# Side-chain swaps in a minibinder against a bacterial TetR family regulator

The target is a bacterial TetR family transcriptional regulator.

Target sequence: MAPSNRLRADAKRSEEAVIKAARDLFAAEGIDVPNRTIAQAANVGVGTLYRRFPTRADLIAAVFRQEIDACARAAGELAGTQPPFEALADWLRRFAAFIMTKRGFSTALHSGDSAYAGLPVHFEERLYPALDGLLAEVRKVKAIRADVTADDLVKAVARLVAPEDTGLGERMLEILIDGLRAN

Starting minibinder sequence: MEELIKEVEEEIKKLKKYNSPEAKNLIKEAEGLIKAYRAIKRILTKKDKEEFEEDMKEMVEELRELIKEEEKQ

Structure prediction before any mutation:
Amino acid sequence: MAPSNRLRADAKRSEEAVIKAARDLFAAEGIDVPNRTIAQAANVGVGTLYRRFPTRADLIAAVFRQEIDACARAAGELAGTQPPFEALADWLRRFAAFIMTKRGFSTALHSGDSAYAGLPVHFEERLYPALDGLLAEVRKVKAIRADVTADDLVKAVARLVAPEDTGLGERMLEILIDGLRAN
Amino acid sequence: MEELIKEVEEEIKKLKKYNSPEAKNLIKEAEGLIKAYRAIKRILTKKDKEEFEEDMKEMVEELRELIKEEEKQ
Repeated sequence: MAPSNRLRADAKRSEEAVIKAARDLFAAEGIDVPNRTIAQAANVGVGTLYRRFPTRADLIAAVFRQEIDACARAAGELAGTQPPFEALADWLRRFAAFIMTKRGFSTALHSGDSAYAGLPVHFEERLYPALDGLLAEVRKVKAIRADVTADDLVKAVARLVAPEDTGLGERMLEILIDGLRAN
Repeated sequence: MEELIKEVEEEIKKLKKYNSPEAKNLIKEAEGLIKAYRAIKRILTKKDKEEFEEDMKEMVEELRELIKEEEKQ
């Protein structure tokens, strides 16, 4: 069977298609999904996948980098469509979902592979400005308690969403969000 | 892996006799896979190399199957 679809996307569209296919398949089937299956879903040749993402770790890192960027972009989208506190609250829920996804891949991410080395810095450089922007808007309308920083929220959410007790994490997240409101 | 690459190259040579779109496309993909391996082989882990070997074996089988189909025509 030809690598599905007989068509070749240009280089940028091919890379985006591979990352999207990998993200979806990793969520549905886990990180051991064969490269040929990912290439087929992305409508690219498997050789193209190998040239762009030589190792499994390279592909996983690219998926998470894209997820970090998506989470950061969501801040502007939410701020444009909702009151400031609700935008912050919804963003924190999306950030928690991202953390849950990341923890589902914890074994691979803790392997120490150098492909993952840039993810913590990328996380910091993309997510903190996004959250700072949301916090600035909430503070302008005095809808949030005065003593909360972006760093507090990132660390609190990351600690609340533990893989061993997802129901508790979700419940505690909502309690945290409720507690952020100004009187 | 060099033995698998040699097998792929031999099957490409056989398939080049045919001018069908299917033959031309599969040859292009087979050559692309060989080029990819040569470009990245030094950085592959053992597990990544094993997966690449499986993809190369699949390519040999695809080439042989298409050759049989072309011969029957």

All structures and effects described here come from computation, and none has been measured by experiment.

## Glu29→Asp

The first step, Glu29→Asp, registers as a predicted gain in affinity. Glu29, in the binder's second helix, has no stable partner. The shorter aspartate rests against target Gly45 and hydrogen-bonds to the backbone of Val46 and Gly47. These residues begin a target helix, where exposed amide groups plausibly suit a well-placed carboxylate. Binder Ala36 and Glu51 also gain contacts with target Tyr50. This variant becomes the incumbent, the best design so far and the basis for the next swap.

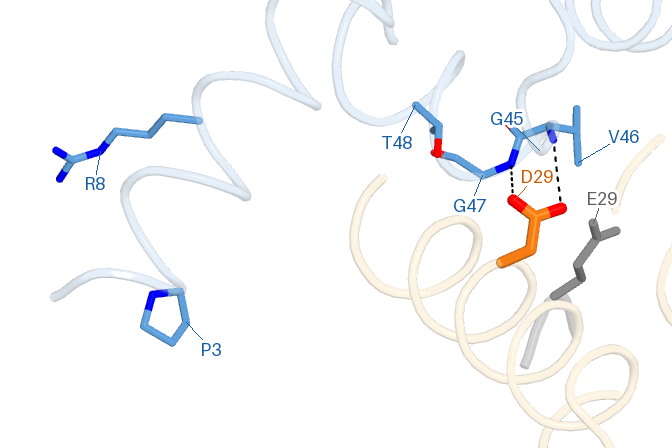
Glu29→Asp, with the old side chain in gray, the new one in orange and target residues, including Gly45, Val46, Gly47 and Thr48, in blue. Each close-up shows one of several predicted models, with close polar atoms joined by dashes; a bond that most other predictions lack is treated as absent in the text.

## Glu51→Leu

What Glu51→Leu does to this binder is lower its predicted affinity. Glu51, in the third helix, forms a salt bridge with target Arg56 and lies against Asn35, hydrogen-bonding to its backbone. Leucine touches Arg56 and keeps a backbone hydrogen bond to target Tyr50, but cannot replace the carboxylate's polar bonds, which probably explains the loss. Nearby, binder Asp55 loses its salt bridge to target Arg36 as binder Glu58 settles against that arginine. Glu51 stays.

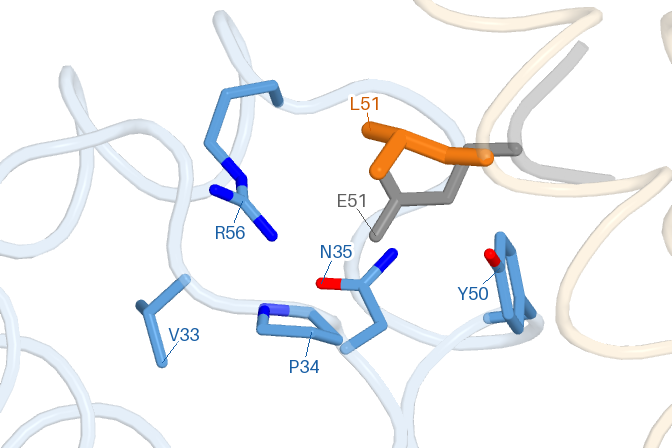
Glu51→Leu beside target Asn35, Tyr50 and Arg56.

## Asp29→Glu + Phe52→Lys

With Asp29→Glu + Phe52→Lys, predicted binding suffers severely. The complex can no longer be modelled reliably, so the new contacts are unknown. One swap undoes the first step, while the other puts a charge where binder Phe52, in the third helix, meets the ring of target Tyr50. The starting design docks with Glu29, which casts suspicion on the lysine, but that swap is not tested alone. Neither is kept.

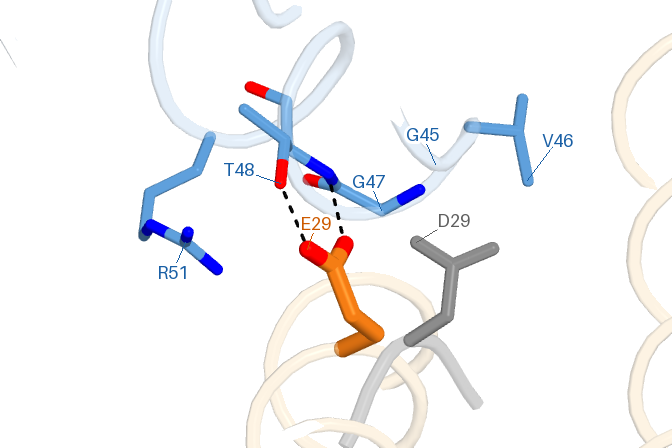
Asp29→Glu near target Gly45, Val46, Gly47, Thr48 and Arg51.

## Asp48→Thr

Judged against the incumbent, the effect of Asp48→Thr is a large reduction in computed binding. Asp48, in the third helix, sits against target Thr55 and hydrogen-bonds to the backbone of Arg56. The variant has no trustworthy placement on the target. A neutral, branched threonine may be unable to engage that backbone as the carboxylate does, and Asp48 is retained.

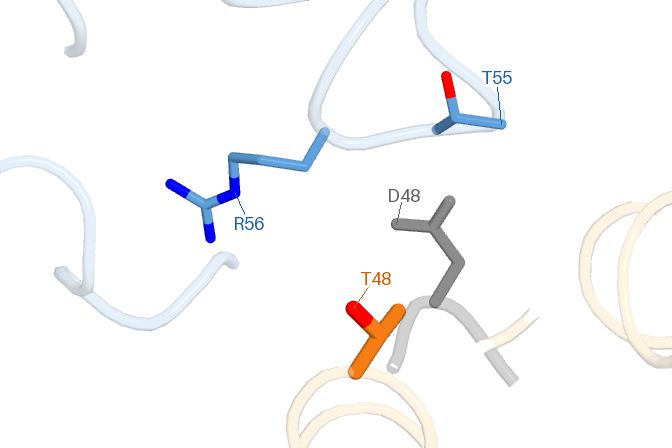
Asp48→Thr beside target Thr55 and Arg56.

## Lys47→Tyr

Against the target, Lys47→Tyr is predicted to make a far worse binder. Lys47, early in the third helix, forms a salt bridge with Asp32 in a target loop. Tyrosine replaces the positive charge with a bulky ring, and no dependable complex emerges. Loss of the charge pair is a likely cause. The incumbent stands.

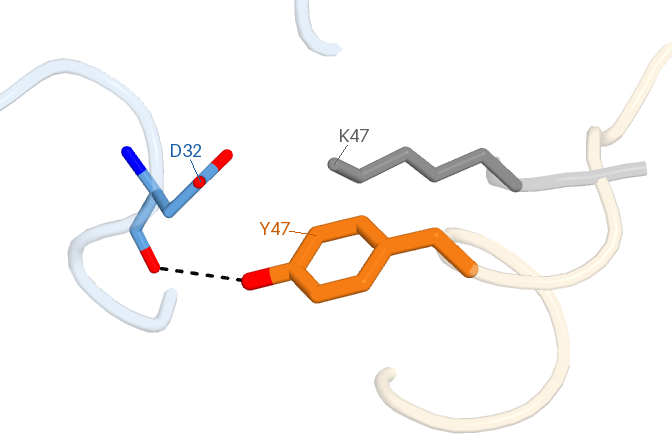
Lys47→Tyr with target Asp32.

## Asp55→Trp

Asp55→Trp registers as a large predicted loss of affinity. In the incumbent, this third-helix aspartate pairs with target Arg36, hydrogen-bonds to Tyr50 and lies against both Tyr50 and Val46. Tryptophan removes the charge and may be too large for the space, although the variant's placement is too uncertain to separate these explanations. The swap is discarded.

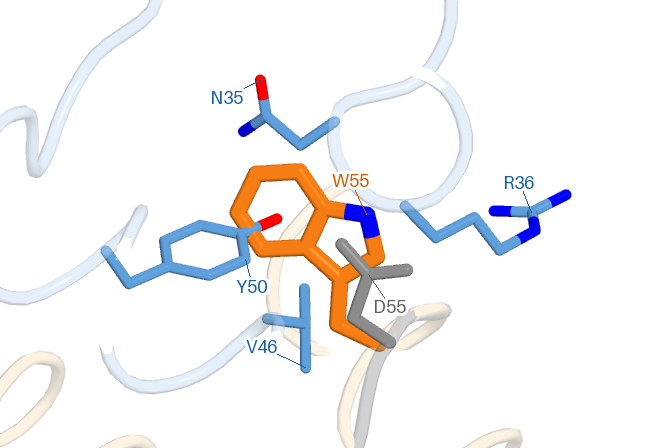
Asp55→Trp, laid onto the earlier design's pose, among target Asn35, Arg36, Val46 and Tyr50.

## Glu58→Tyr

Glu58→Tyr raises the binder's predicted affinity. Glu58, farther along the third helix, makes no lasting contact, whereas tyrosine lies against target Arg36 and hydrogen-bonds to it. An aromatic ring offers arginine a broad surface, which seems more useful here than an opposite charge left unengaged. The design with Asp29 and Tyr58 becomes the incumbent.

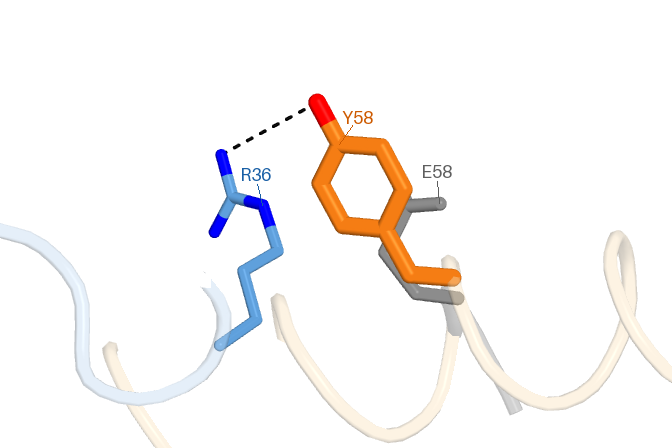
Glu58→Tyr beside target Arg36.

## Tyr58→Gln

In the case of Tyr58→Gln, modelled binding is essentially unaffected. Glutamine gives up the hydrogen bond to target Arg36 but still rests against it. This suggests that packing by a neutral side chain matters more than either that bond or the ring itself. The incumbent keeps Tyr58.

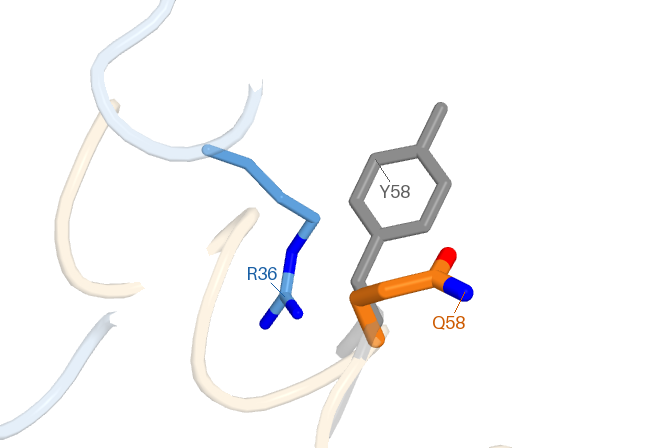
Tyr58→Gln beside target Arg36.

## Ala36→Val + Phe52→Trp

The computed effect of Ala36→Val + Phe52→Trp on binding is about neutral. Binder Ala36, in the second helix, touches target Tyr50 and Arg51, while valine touches Arg51 and Pro54. Trp52 preserves the contact with Tyr50 and adds a hydrogen bond to the Pro54 backbone. Elsewhere, binder Asp29 and Leu33 close on target Gly47, and binder Tyr58 bonds to target Gln40, but binder Asp48 loses its bond to the target's Arg56 backbone. Gains and losses may cancel, and neither swap is carried forward.

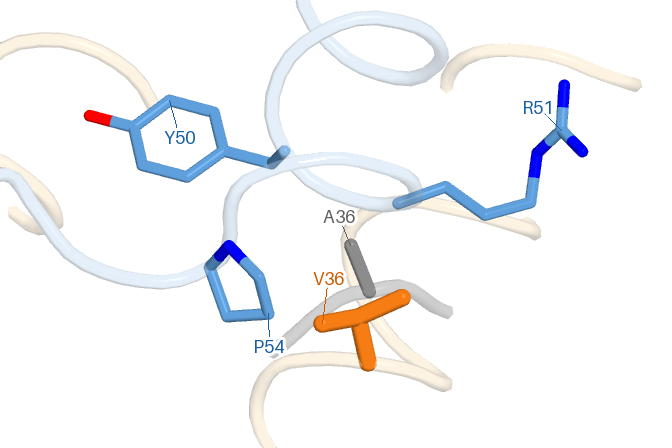
Ala36→Val near target Tyr50, Arg51 and Pro54.

## Lys47→Phe + Tyr58→Arg

Lys47→Phe + Tyr58→Arg makes for a much weaker predicted binder, with no credible bound arrangement. Phenylalanine cannot keep the salt bridge to target Asp32, and the new arginine would put a positive charge near target Arg36. Either could be harmful. The result agrees with Lys47→Tyr, but the blame cannot be divided, and both swaps are dropped.

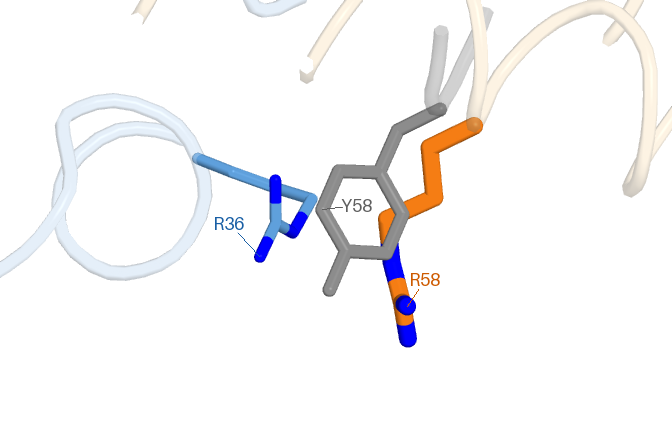
Tyr58→Arg with target Arg36.

## Asp29→Thr + Tyr58→Gln

The prediction for Asp29→Thr + Tyr58→Gln is a steep loss of affinity, and the docking is too uncertain to read. Since Tyr58→Gln alone changes little, the threonine is implicated, by itself or in combination. Its short, branched side chain may fail to reproduce aspartate's bonds to the backbone of target Val46 and Gly47. The incumbent is unchanged.

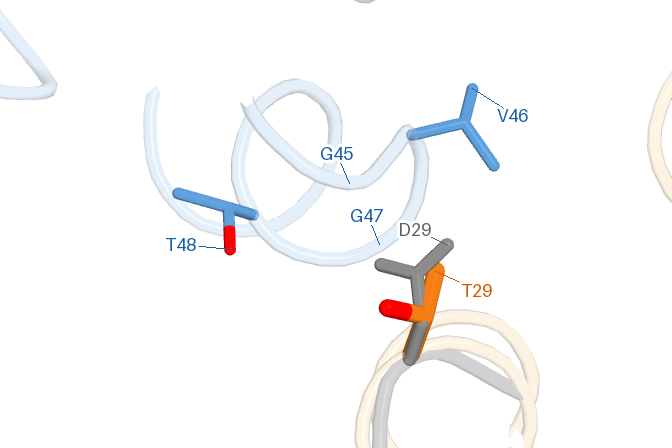
Asp29→Thr, laid onto the earlier design's pose, beside target Gly45, Val46, Gly47 and Thr48.

## Asp29→Gln

Asp29→Gln leaves expected affinity about where it is. Glutamine lies against target Gly45 and Gly47, shifts the backbone hydrogen bonds from Val46 and Gly47 to Gly47 and Thr48, and also bonds to the Thr48 side chain. Neither negative charge nor short length therefore seems essential, provided the helix start is engaged. The contacts do not explain why the similarly sized glutamate fails to engage it. Asp29 remains.

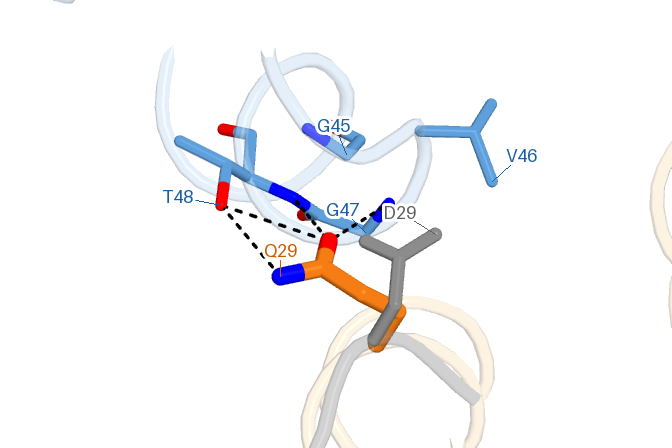
Asp29→Gln beside target Gly45, Val46, Gly47 and Thr48.

## Phe52→Leu

With Phe52→Leu, predicted binding suffers. Leucine still touches target Tyr50, but binder Ala36 loses contact with target Arg51, and binder Glu51 loses its backbone hydrogen bond to Tyr50. An aromatic ring may seat this region better than a smaller aliphatic group, consistent with the tolerance of tryptophan in the earlier pair. Leucine is not adopted.

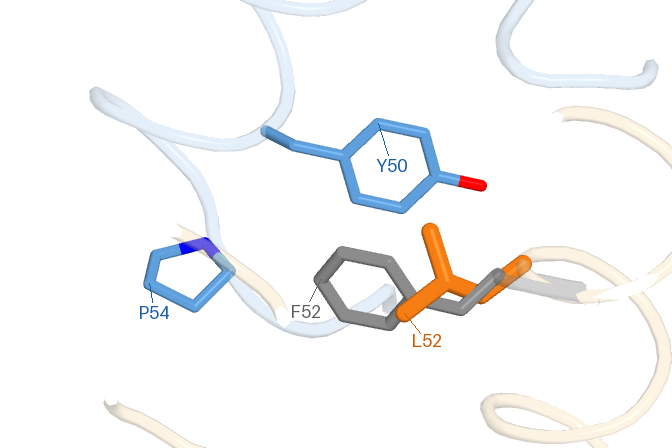
Phe52→Leu near target Tyr50 and Pro54.

## Leu44→Phe

Relative to the incumbent, Leu44→Phe has a roughly neutral effect on modelled binding. Leu44, in the loop between the second and third helices, only grazes target Pro54 and Thr55, while phenylalanine rests on Thr55. Binder Leu33 gains contact with target Gly47, and binder Arg42 pairs with target Asp58, but the backbone bond between binder Glu51 and target Tyr50 disappears. The new contacts bring no evident net benefit, and Leu44 stays.

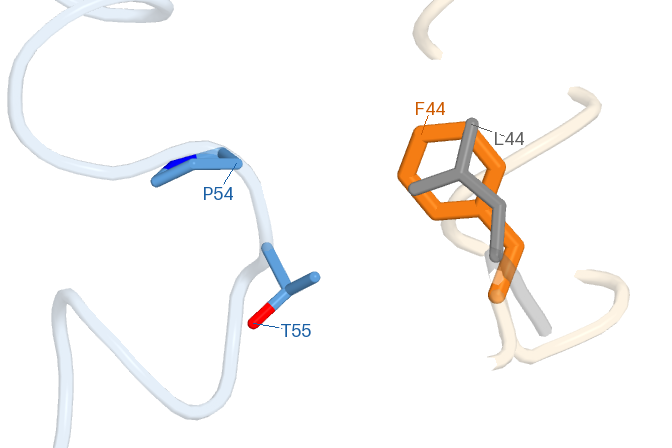
Leu44→Phe beside target Pro54 and Thr55.

## Tyr58→Asp

Tyr58→Asp is expected to make a worse binder. Aspartate forms a salt bridge with target Arg36 but gives up tyrosine's packing, and binder Ala36 loses contact with target Arg51. Taken with the glutamate and glutamine results, this suggests that covering Arg36 from this position is worth more than matching its charge. Tyr58 is retained.

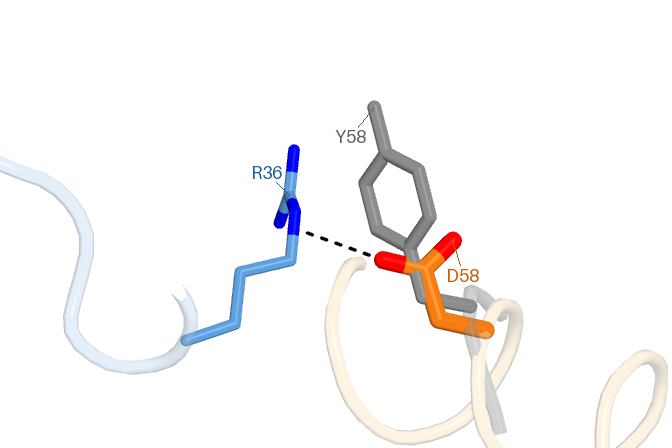
Tyr58→Asp beside target Arg36.

## Gly32→Asp + Phe52→Tyr

Gly32→Asp + Phe52→Tyr registers as a predicted gain in affinity. Binder Gly32, in the second helix, scarcely reaches target Gly47 and Arg51, whereas aspartate lies against the former and forms a salt bridge with the latter. Tyr52 keeps a ring against target Tyr50 and adds a hydrogen bond to the Pro54 backbone.

There are possible costs, as binder Ala36 loses contact with target Arg51 and the like-charged binder Lys28 comes close to that arginine. Neither swap is tested alone, so the credit belongs to the pair, and both enter the incumbent.

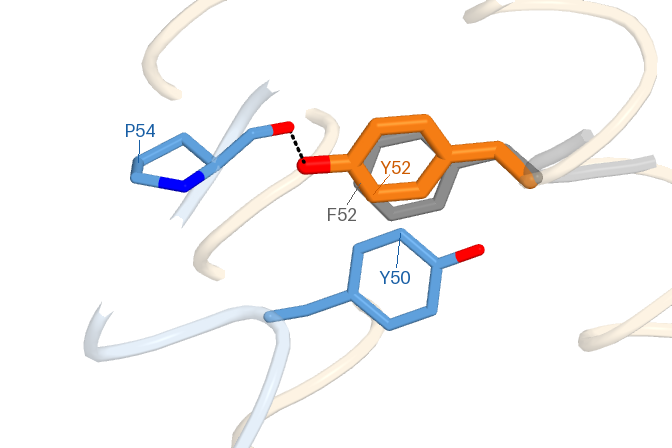
Phe52→Tyr near target Tyr50 and Pro54.

## Lys35→Tyr

Lys35→Tyr keeps computed affinity about the same. Binder Lys35, in the second helix, has no persistent partner. Tyrosine rests against target Arg51, and binder Lys28 is no longer close to that charge. Both changes look favorable, so the contacts do not explain the flat result. The swap is not kept.

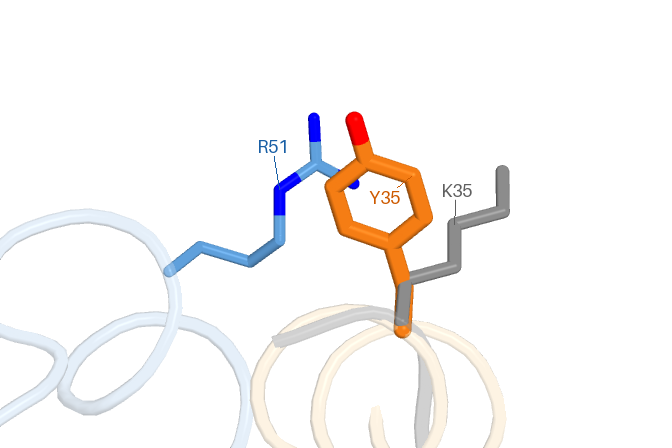
Lys35→Tyr beside target Arg51.

## Glu29→Asp + Gly32→Asp + Phe52→Tyr + Glu58→Tyr

The best design overall carries Glu29→Asp + Gly32→Asp + Phe52→Tyr + Glu58→Tyr. Its predicted binding is far better than that of the starting design, and its interface is modelled with confidence.

Final sequence: MEELIKEVEEEIKKLKKYNSPEAKNLIKDAEDLIKAYRAIKRILTKKDKEEYEEDMKYMVEELRELIKEEEKQ

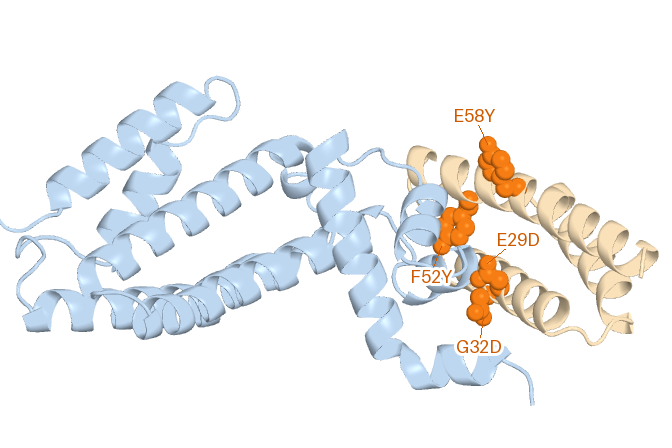
The whole final complex, with the target in pale blue, the binder in pale orange and the side chains that differ from the start as orange spheres.

## What the target wants from a binder

The predictions favor a packed center around target Tyr50 and Pro54, supplied by binder Leu33, Ala36, Ile40 and an aromatic residue at position 52. In the best design that residue is tyrosine, introduced together with binder Asp32, which pairs with target Arg51.

Around this center, they favor polar groups that reach the target's backbone: aspartate or glutamine at binder position 29 for the helix start around Gly47, Asp48 for Arg56, and Glu51 for Asn35. Binder Glu51 also pairs with target Arg56, binder Lys47 pairs with target Asp32, and binder Asp55 hydrogen-bonds to target Tyr50. At binder position 58, a neutral tyrosine or glutamine lying against target Arg36 is preferred to an acid.

The predictions argue against aromatic replacements for binder Lys47 or Asp55, threonine at position 48 and probably at 29, and leucine at 51 or 52. Added bulk at positions 35 and 44 makes new contacts but brings no clear gain in predicted binding.